# Tuning a nanobody against HMG-CoA reductase

The target is hydroxymethylglutaryl-CoA reductase from Chloroflexota.

Target sequence: MITVPPFLLKRLYVKGSLRNNEQGFQFQLKNTLGSGYGNELLPLTLDGKELPKENSYFISDGEEIPFTAVSKERPFTLGMNKTLTVLFKGMTLSEGPHKIGMSFIAEGLGKLSFEVTDLVSSD

Starting nanobody, numbered sequentially along the chain: EVQLLESGGGLVQPGGSLRLSCAASGFTVINYLMSWVRQAPGKGPEWVSGIAAYSGDTYYADSVKGRFTISRDNSKNTLYLQMNSLRAEDTAVYYCAKISLFGDDKHGNYRGQGTLVTVSS

The two are predicted to dock like this:
């Protein structure tokens, strides 16, 4: 029906935001495209490998929300020009470039996906 | 009620130009990623162009880049697609679409009924 290409979706990713932290690694998304919401977050991929959904969270207004808590009853939203952090717990990344893939189900659009390569800082 | 009304389609020779319009009501176009999507006979939908909420940054599929220009007139709540250097492969029904990805609006995505563009060889 309606489609959105991956090259446009990857503009949600904040380039340079990939970094390790005490819990694992994180990156940021910023809504520079327009309003909407998602019914389901799918597993992240790292360098082509699927990561456990149970270890993935997003941080919104200071609250850690697991990917597994997103549903039609509790959709994932990100307001226009708002930034959020995606956190994966239990793994840190080696220095250098990594390919991050993100997929989600958007109401009325179905499955949407993008991949980006970013450099992880030593700190 | 959300409504999107496309117009401006028609029959044109290769190399010609058309300007599509999309009058929107029930929402404010500046708040959304607005897009043109086309569907050729017997094929799936193809995203053509988009214009970001507020900033107005424009994006194009490689197949139309340099030939098509998306624009909007916020005072008229209307989206446009200027199509130049048309080719036979541009023949399709063109749809204006309101895209909701992330944000605070629970309303779904919408498209109009479409306007037919035929580029005859």
């Amino acid at each position: 029906m309606i489609t959105v290409p991956p090259f446009l979706l990857k503009r949600l990713y904040v380039k340079g935001s990939l970094r390790n932290n005490e819990q694992g690694f994180q990156f940021q998304l910023k809504n520079t495209l327009g309003s909407g919401y998602g019914n389901e977050l799918l597993p992240l991929t790292l360098d082509g490998k699927e990561l456990p959904k149970e270890n993935s969270y997003f941080i919104s207004d200071g609250e850690e929300i697991p990917f597994t808590a997103v549903s039609k009853e509790r959709p994932f939203t990100l307001g226009m020009n708002k930034t959020l952090t995606v956190l994966f717990k239990g793994m840190t990344l080696s220095e250098g470039p990594h390919k991050i893939g993100m997929s989600f189900i958007a109401e009325g659009l179905g499955k949407l996906s993008f991949e980006v390569t970013d450099l992880v800082s030593s700190d | 009620e959300v409504q999107l009304l496309e117009s401006g389609g028609g029959l044109v020779q290769p190399g010609g130009s058309l300007r599509l319009s999309c009058a929107a009501s029930g929402f404010t176009v500046i708040n959304y990623l607005m897009s043109w999507v086309r569907q050729a006979p017997g094929k799936g939908p193809e995203w053509v162009s988009g214009i970001a909420a507020y900033s107005g940054d424009t994006y194009y599929a490689d197949s139309v880049k340099g030939r098509f220009t998306i624009s909007r007139d916020n005072s008229k709540n209307t989206l446009y697609l200027q199509m130049n250097s048309l080719r036979a492969e541009d023949t399709a029904v063109y749809y204006c679409a309101k895209i909701s990805l992330f944000g605070d609006d629970k309303h779904g995505n919408y498209r109009g009924q479409g306007t037919l563009v035929t580029v005859s060889s």

Every structure and every effect on binding described here is a computed prediction, not a measurement.

## The CDR3 loop and target Tyr37

Round 1. In the binder's CDR3 loop, Ser100 only grazes target Ser35, Gly36, Tyr37 and Leu109, while Asp104 has no consistent partner. What does S100G/D104K do?

Prediction: The pair is expected to enhance affinity, and this design becomes the reference, the one that new variants are built on and compared with. Lys104 rests against target Tyr37, shares a backbone hydrogen bond with it and forms a salt bridge with Glu107. Gly100 stays close to target Ser35 and Gly36. Exchanging a negative charge for a positive one near a glutamate plausibly helps, but the effects of the two substitutions cannot be separated.

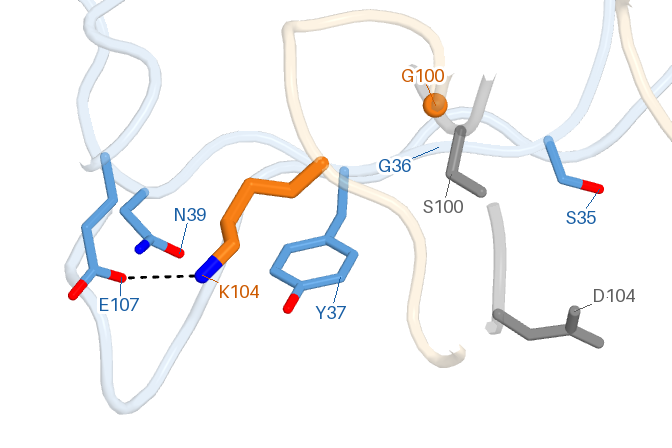
S100G/D104K near target Ser35, Gly36, Tyr37 and Glu107, with the old binder overlaid on the new pose, old side chains gray, new ones orange and target residues blue. Each close-up shows one of several predicted models, with close polar atoms joined by dashes; the text counts only contacts that most of the models share.

Round 2. Binder Asp105 lightly brushes target Tyr37. How does the large aromatic ring of D105W fare?

Prediction: It scores below the reference. Trp105 lies against target Tyr37, but binder Lys104 loses its backbone bond to that residue, and binder Leu101 parts from target Gly34. The ring may gain its contact at the cost of shifting the loop.

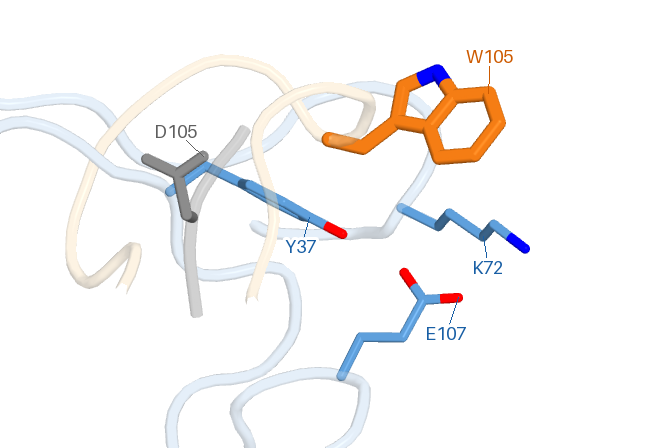
D105W with target Tyr37, Lys72 and Glu107.

Round 3. What if D105R reverses the charge of the same aspartate beside target Tyr37?

Prediction: Affinity is expected to fall, so Asp105 stays. Arg105 meets target Tyr37 and hydrogen-bonds to the backbone of Lys72, while binder Phe102 and Gly103 gain backbone bonds to target Gly36. Yet the Lys104 backbone bond disappears again, and Phe102 leaves target Tyr37. The new bonds apparently do not repay the rearrangement.

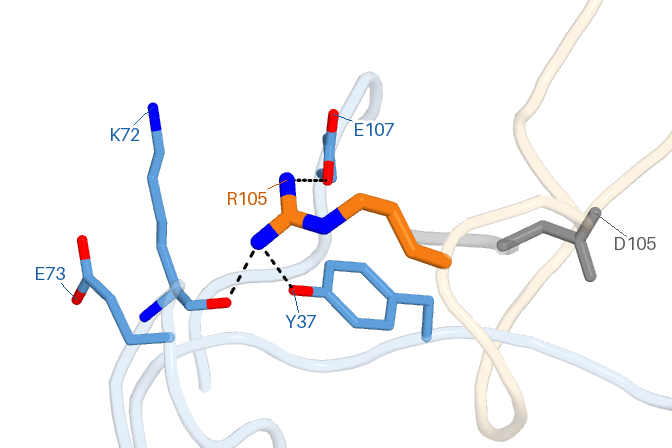
D105R with target Tyr37, Lys72, Glu73 and Glu107.

Round 4. Binder Gly103 skims target Tyr37, Ala106, Leu109 and Leu112, and binder Lys106 just reaches Tyr37. What follows from G103Y/K106E?

Prediction: The variant scores far below the reference. Tyr103 contacts target Gly36 and bonds to the Tyr37 backbone in place of Lys104, while Glu106 finds no lasting partner. Lost glycine flexibility or an added negative charge near target Glu107 could be responsible.

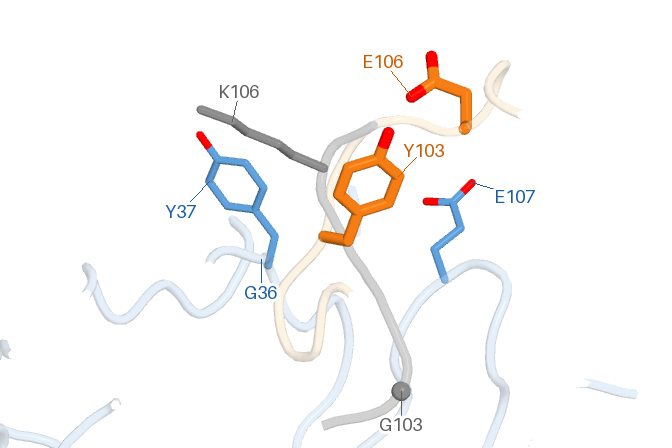
G103Y/K106E with target Gly36, Tyr37 and Glu107.

Round 5. Binder Lys104 has a backbone bond to target Tyr37 and a salt bridge with Glu107, and lies against both. What happens with K104Y?

Prediction: This substitution is expected to enhance affinity greatly, and S100G/D104Y, counted from the start, becomes the reference. Tyr104 keeps the backbone bond, settles against target Tyr37, Asn39 and Ala106, and hydrogen-bonds to the backbone of Glu107. A broad ring with a polar tip seems to suit this site better than a flexible, charged chain.

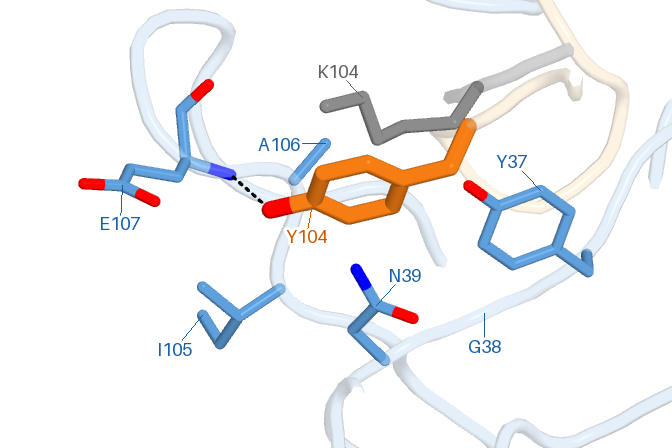
K104Y with target Tyr37, Asn39, Ala106 and Glu107.

Round 6. Binder Gly100 grazes target Ser35 and Gly36, while Tyr104 engages target Tyr37, Asn39, Ala106 and Glu107. How does G100Q/Y104V compare?

Prediction: It scores far below the reference. Both new side chains make only glancing contact, the hydrogen bonds at position 104 vanish, and binder Leu101 loses its backbone bond to target Ser35. Valine is probably too short to replace the ring, though glutamine may contribute to the loss.

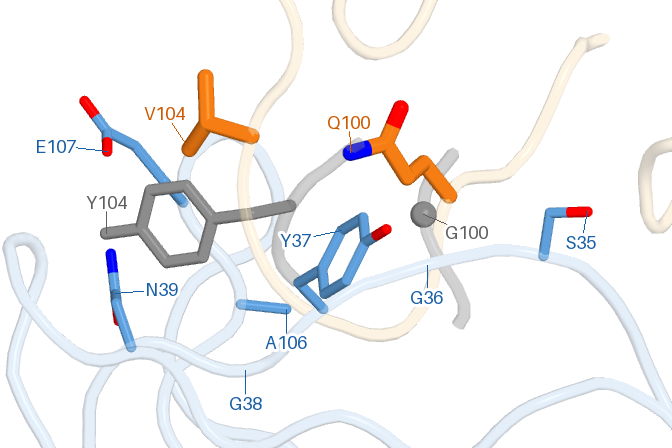
G100Q/Y104V with target Ser35, Gly36, Tyr37, Asn39 and Glu107.

Round 7. Binder Asp105 now sits at the fringe of target Ser35, Gly36 and Tyr37. What does D105Y bring?

Prediction: A large reduction in affinity is expected. Tyr105 hardly reaches target Tyr37, while binder Tyr104 loses target Asn39 and binder Leu101 loses target Gly34. The added ring seems to unsettle its neighbours for little return.

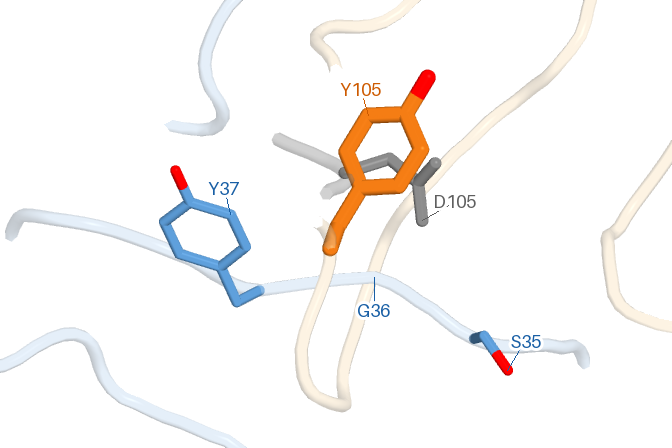
D105Y with target Ser35, Gly36 and Tyr37.

Round 8. Binder Gly100 passes close to target Ser35 and Gly36. What is the effect of adding a small branched side chain with G100T?

Prediction: The design scores far below the reference. Thr100 presses on target Gly36, but binder Leu101 loses both its contact with target Gly34 and its backbone bond to Ser35. This single substitution suggests that glycine provides the room, or the backbone shape, that seats the next residue.

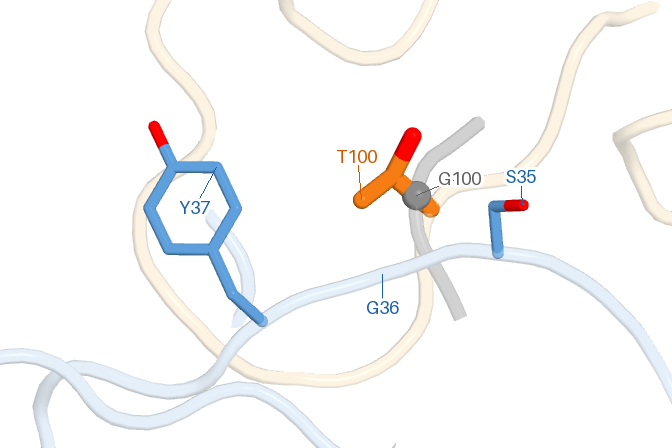
G100T with target Ser35, Gly36 and Tyr37.

## The three CDRs along target Thr32 to Tyr37

Round 9. Binder Ser55 in CDR2 brushes target Thr32, much as Gly100 brushes target Ser35 and Gly36. Where does S55D/G100L land?

Prediction: It is expected to reduce affinity sharply. Asp55 has no stable contact, and Leu100 only skims target Ser35, Gly36, Ala106 and Leu109. Binder Leu101 suffers the same losses as with threonine, which fits crowding at position 100 without ruling out a cost from S55D.

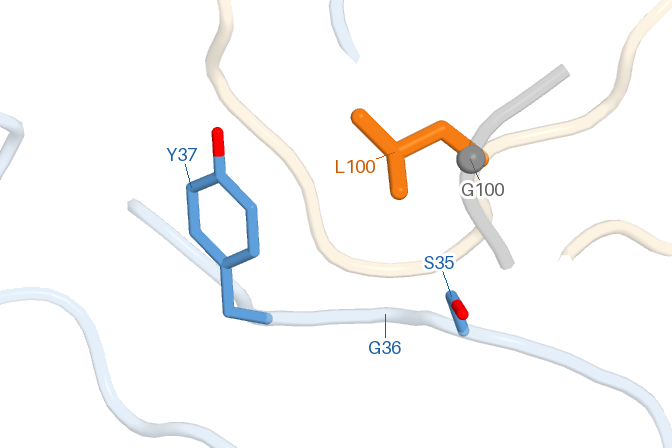
G100L with target Ser35, Gly36 and Tyr37.

Round 10. Binder Ala52 in CDR2 rests on target Leu33, and binder Lys106 lies at the edge of target Tyr37. What comes of the larger hydrophobic groups in A52L/K106F?

Prediction: The pair scores far below the reference. Leu52 still touches only target Leu33, and Phe106 holds no contact. The binder's own Leu33 separates from target Val4, and Leu101 from target Gly34. Extra bulk may shift the fit, but either substitution could be the cause.

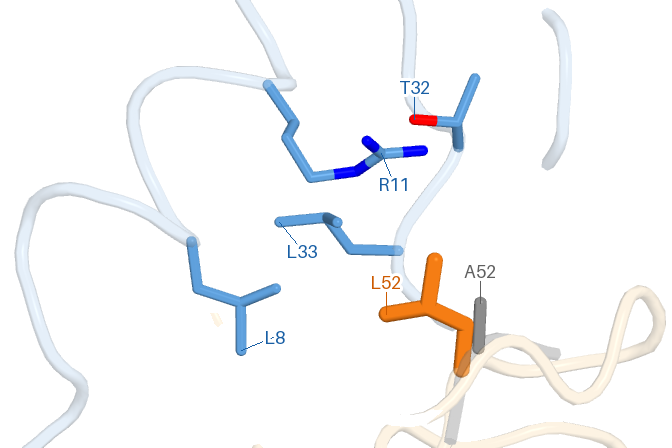
A52L with target Leu8, Arg11, Thr32 and Leu33.

Round 11. Binder Asn31 in CDR1 hydrogen-bonds through its backbone to target Ser35, which Gly100 also grazes. What does N31K/G100F do?

Prediction: Expected affinity drops steeply. Lys31 preserves the backbone bonding, and Phe100 spreads over target Ser35, Gly36 and Tyr37. However, binder Tyr104 loses its backbone bond to Tyr37, and Leu101 leaves target Gly34. The ring may wedge the loop away, although its effect is not isolated.

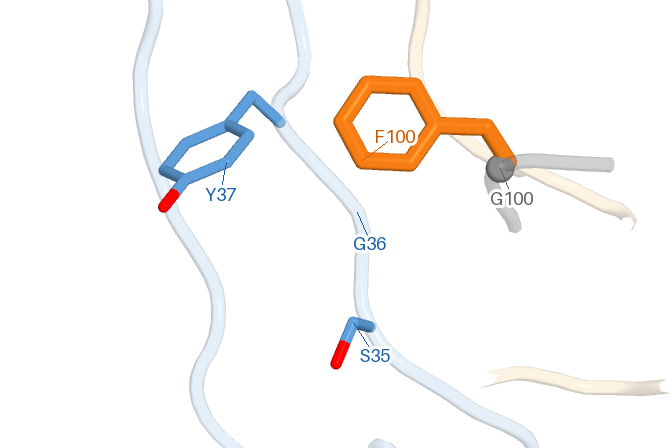
G100F with target Ser35, Gly36 and Tyr37.

Round 12. Binder Asp105 has only faint contact with target Ser35, Gly36 and Tyr37. How does D105R behave now that its neighbour is Tyr104?

Prediction: It scores far below the reference. Arg105 scarcely reaches target Lys72 and Glu107. Binder Phe102 and Gly103 gain backbone bonds to target Gly38 and Tyr37, respectively, while Leu101 loses its bond to target Ser35. Since tryptophan, tyrosine and arginine all disturb nearby contacts, aspartate may serve mainly to maintain the loop's shape.

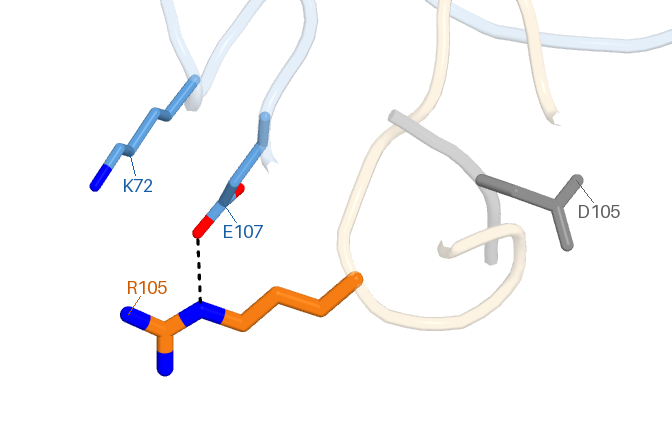
D105R with target Lys72 and Glu107.

Round 13. Binder Leu101 nestles against target Leu12, Leu33 and Gly34, with a backbone bond to Ser35. What happens when L101A shortens it?

Prediction: The substitution is expected to reduce affinity greatly. Ala101 keeps the backbone bond and still meets target Leu33 and Gly34, but no longer reaches Leu12. Binder Tyr104 also loses target Asn39. Leucine's buried hydrophobic bulk therefore seems to matter in addition to its backbone.

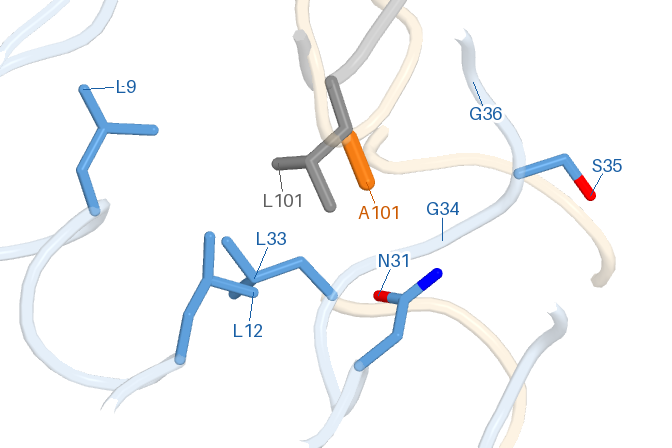
L101A with target Leu9, Leu12, Leu33, Gly34 and Ser35.

Round 14. Binder Ala53 in CDR2 touches target Met80 and shares a backbone bond with target Leu33. How does the longer side chain of A53M fare?

Prediction: The variant scores far below the reference. Met53 retains those interactions and adds packing against target Asn31, Leu33 and Gly34. Over in CDR3, however, Tyr104 loses its backbone bond to target Tyr37 and its contact with Asn39. Filling space under one loop may displace another.

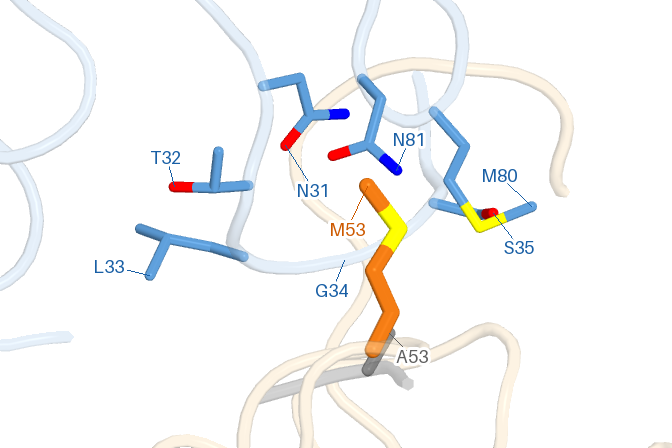
A53M with target Asn31, Leu33, Gly34 and Met80.

## The target's N-terminal region and the CDR3 flanks

Round 15. Binder Asn109, late in CDR3, lies against target Met1, while Gly100 skims target Ser35 and Gly36. What is the result of G100Y/N109L?

Prediction: A large loss of affinity is expected. Tyr100 covers target Ser35, Gly36 and Tyr37, and the new leucine meets target Ile2 and Leu109. Binder Phe102 gains backbone bonds but loses target Leu78, while binder Tyr32 and Leu101 lose their packing against target Ser35 and Gly34, respectively. Bulk at position 100 may again displace the loop, with the share of N109L unknown.

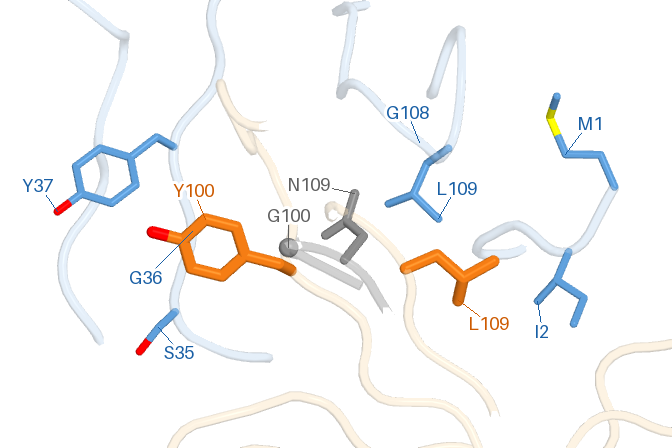
G100Y/N109L with target Met1, Ile2, Ser35, Gly36, Tyr37 and Leu109.

Round 16. Binder Tyr59 in CDR2 contacts target Leu33 and the helix residues Leu8 and Arg11, while binder Leu101 meets target Leu12, Leu33 and Gly34. What do the charges of Y59E/L101R do?

Prediction: This design scores far below the reference. Its placement on the target is too uncertain for new contacts to be described. One plausible explanation is the cost of burying charged groups against a leucine-rich surface.

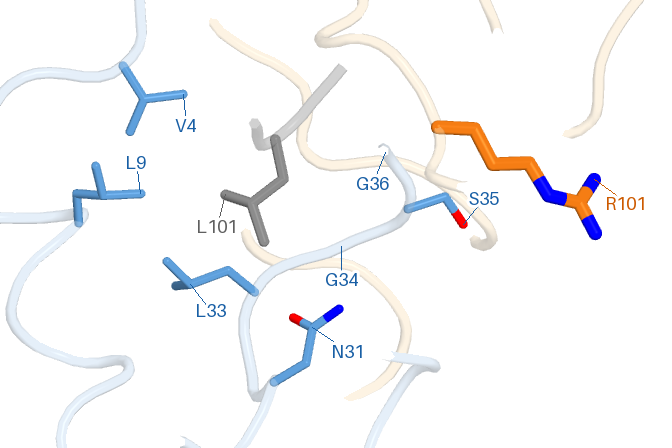
L101R, with the variant overlaid on the reference pose, near target Val4, Leu9, Leu33 and Gly34.

Round 17. Binder Lys106 makes only passing contact with target Tyr37. What does the shorter, neutral side chain of K106T change?

Prediction: It is expected to reduce affinity substantially. Thr106 has no persistent partner, binder Tyr104 loses target Asn39 and Ala106, and Leu101 loses target Gly34. Lysine's own contact does not explain so large an effect, so it may support the loop indirectly.

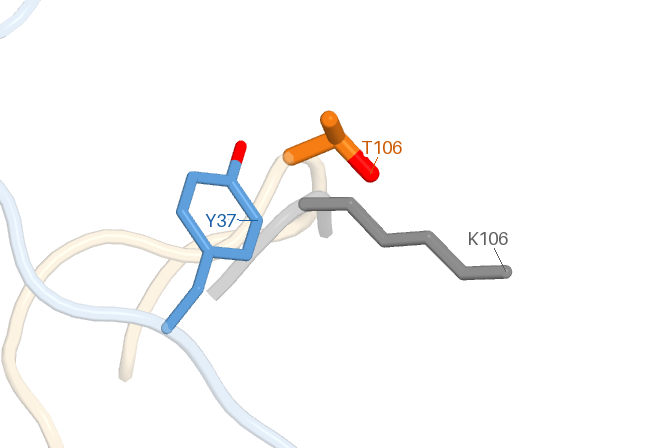
K106T with target Tyr37.

## The whole interface

The best design is the reference from round 5. It carries S100G/D104Y, scores far above the starting nanobody and has a confidently predicted interface.

Final sequence: EVQLLESGGGLVQPGGSLRLSCAASGFTVINYLMSWVRQAPGKGPEWVSGIAAYSGDTYYADSVKGRFTISRDNSKNTLYLQMNSLRAEDTAVYYCAKIGLFGYDKHGNYRGQGTLVTVSS

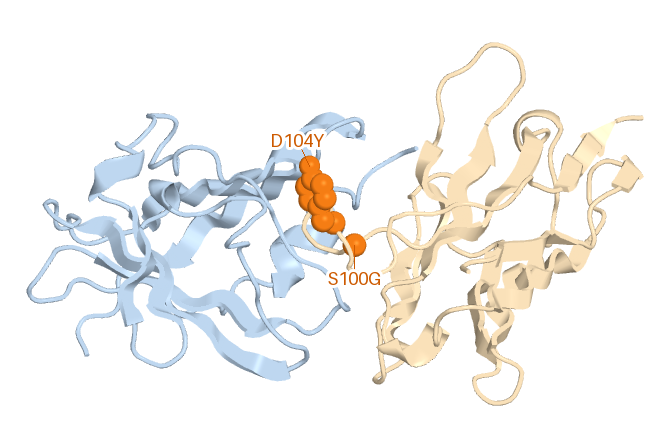
The final complex, with the target pale blue, the binder pale orange and the S100G/D104Y positions marked by orange spheres.

The predictions favor a binder whose backbone follows the target loop from Leu33 to Tyr37. Binder Ala53 hydrogen-bonds to target Leu33, binder Asn31 and Leu101 to target Ser35, and binder Tyr104 to target Tyr37. At position 104, tyrosine is preferred to lysine, probably because it combines broad packing with a hydrogen bond to the target Glu107 backbone.

They also favor hydrophobic side chains beside that loop. Binder position 101 does best with leucine, long enough to reach target Leu12. Binder Leu33, Trp47 and Tyr59 cover the target's N-terminal helix, and Phe102 sits among target Leu12, Tyr37, Phe76, Leu78 and Phe104, although no single substitution tests these binder residues.

Elsewhere in the binder, the predictions favor small residues at Gly100 and Ala53, and keeping Asp105 and Lys106 despite their sparse contacts. They disfavor added bulk at positions 53, 100 and 105, and charges placed together at 59 and 101. Above all, they weigh against new contacts that cost Leu101 or Tyr104 their close fit to the target loop.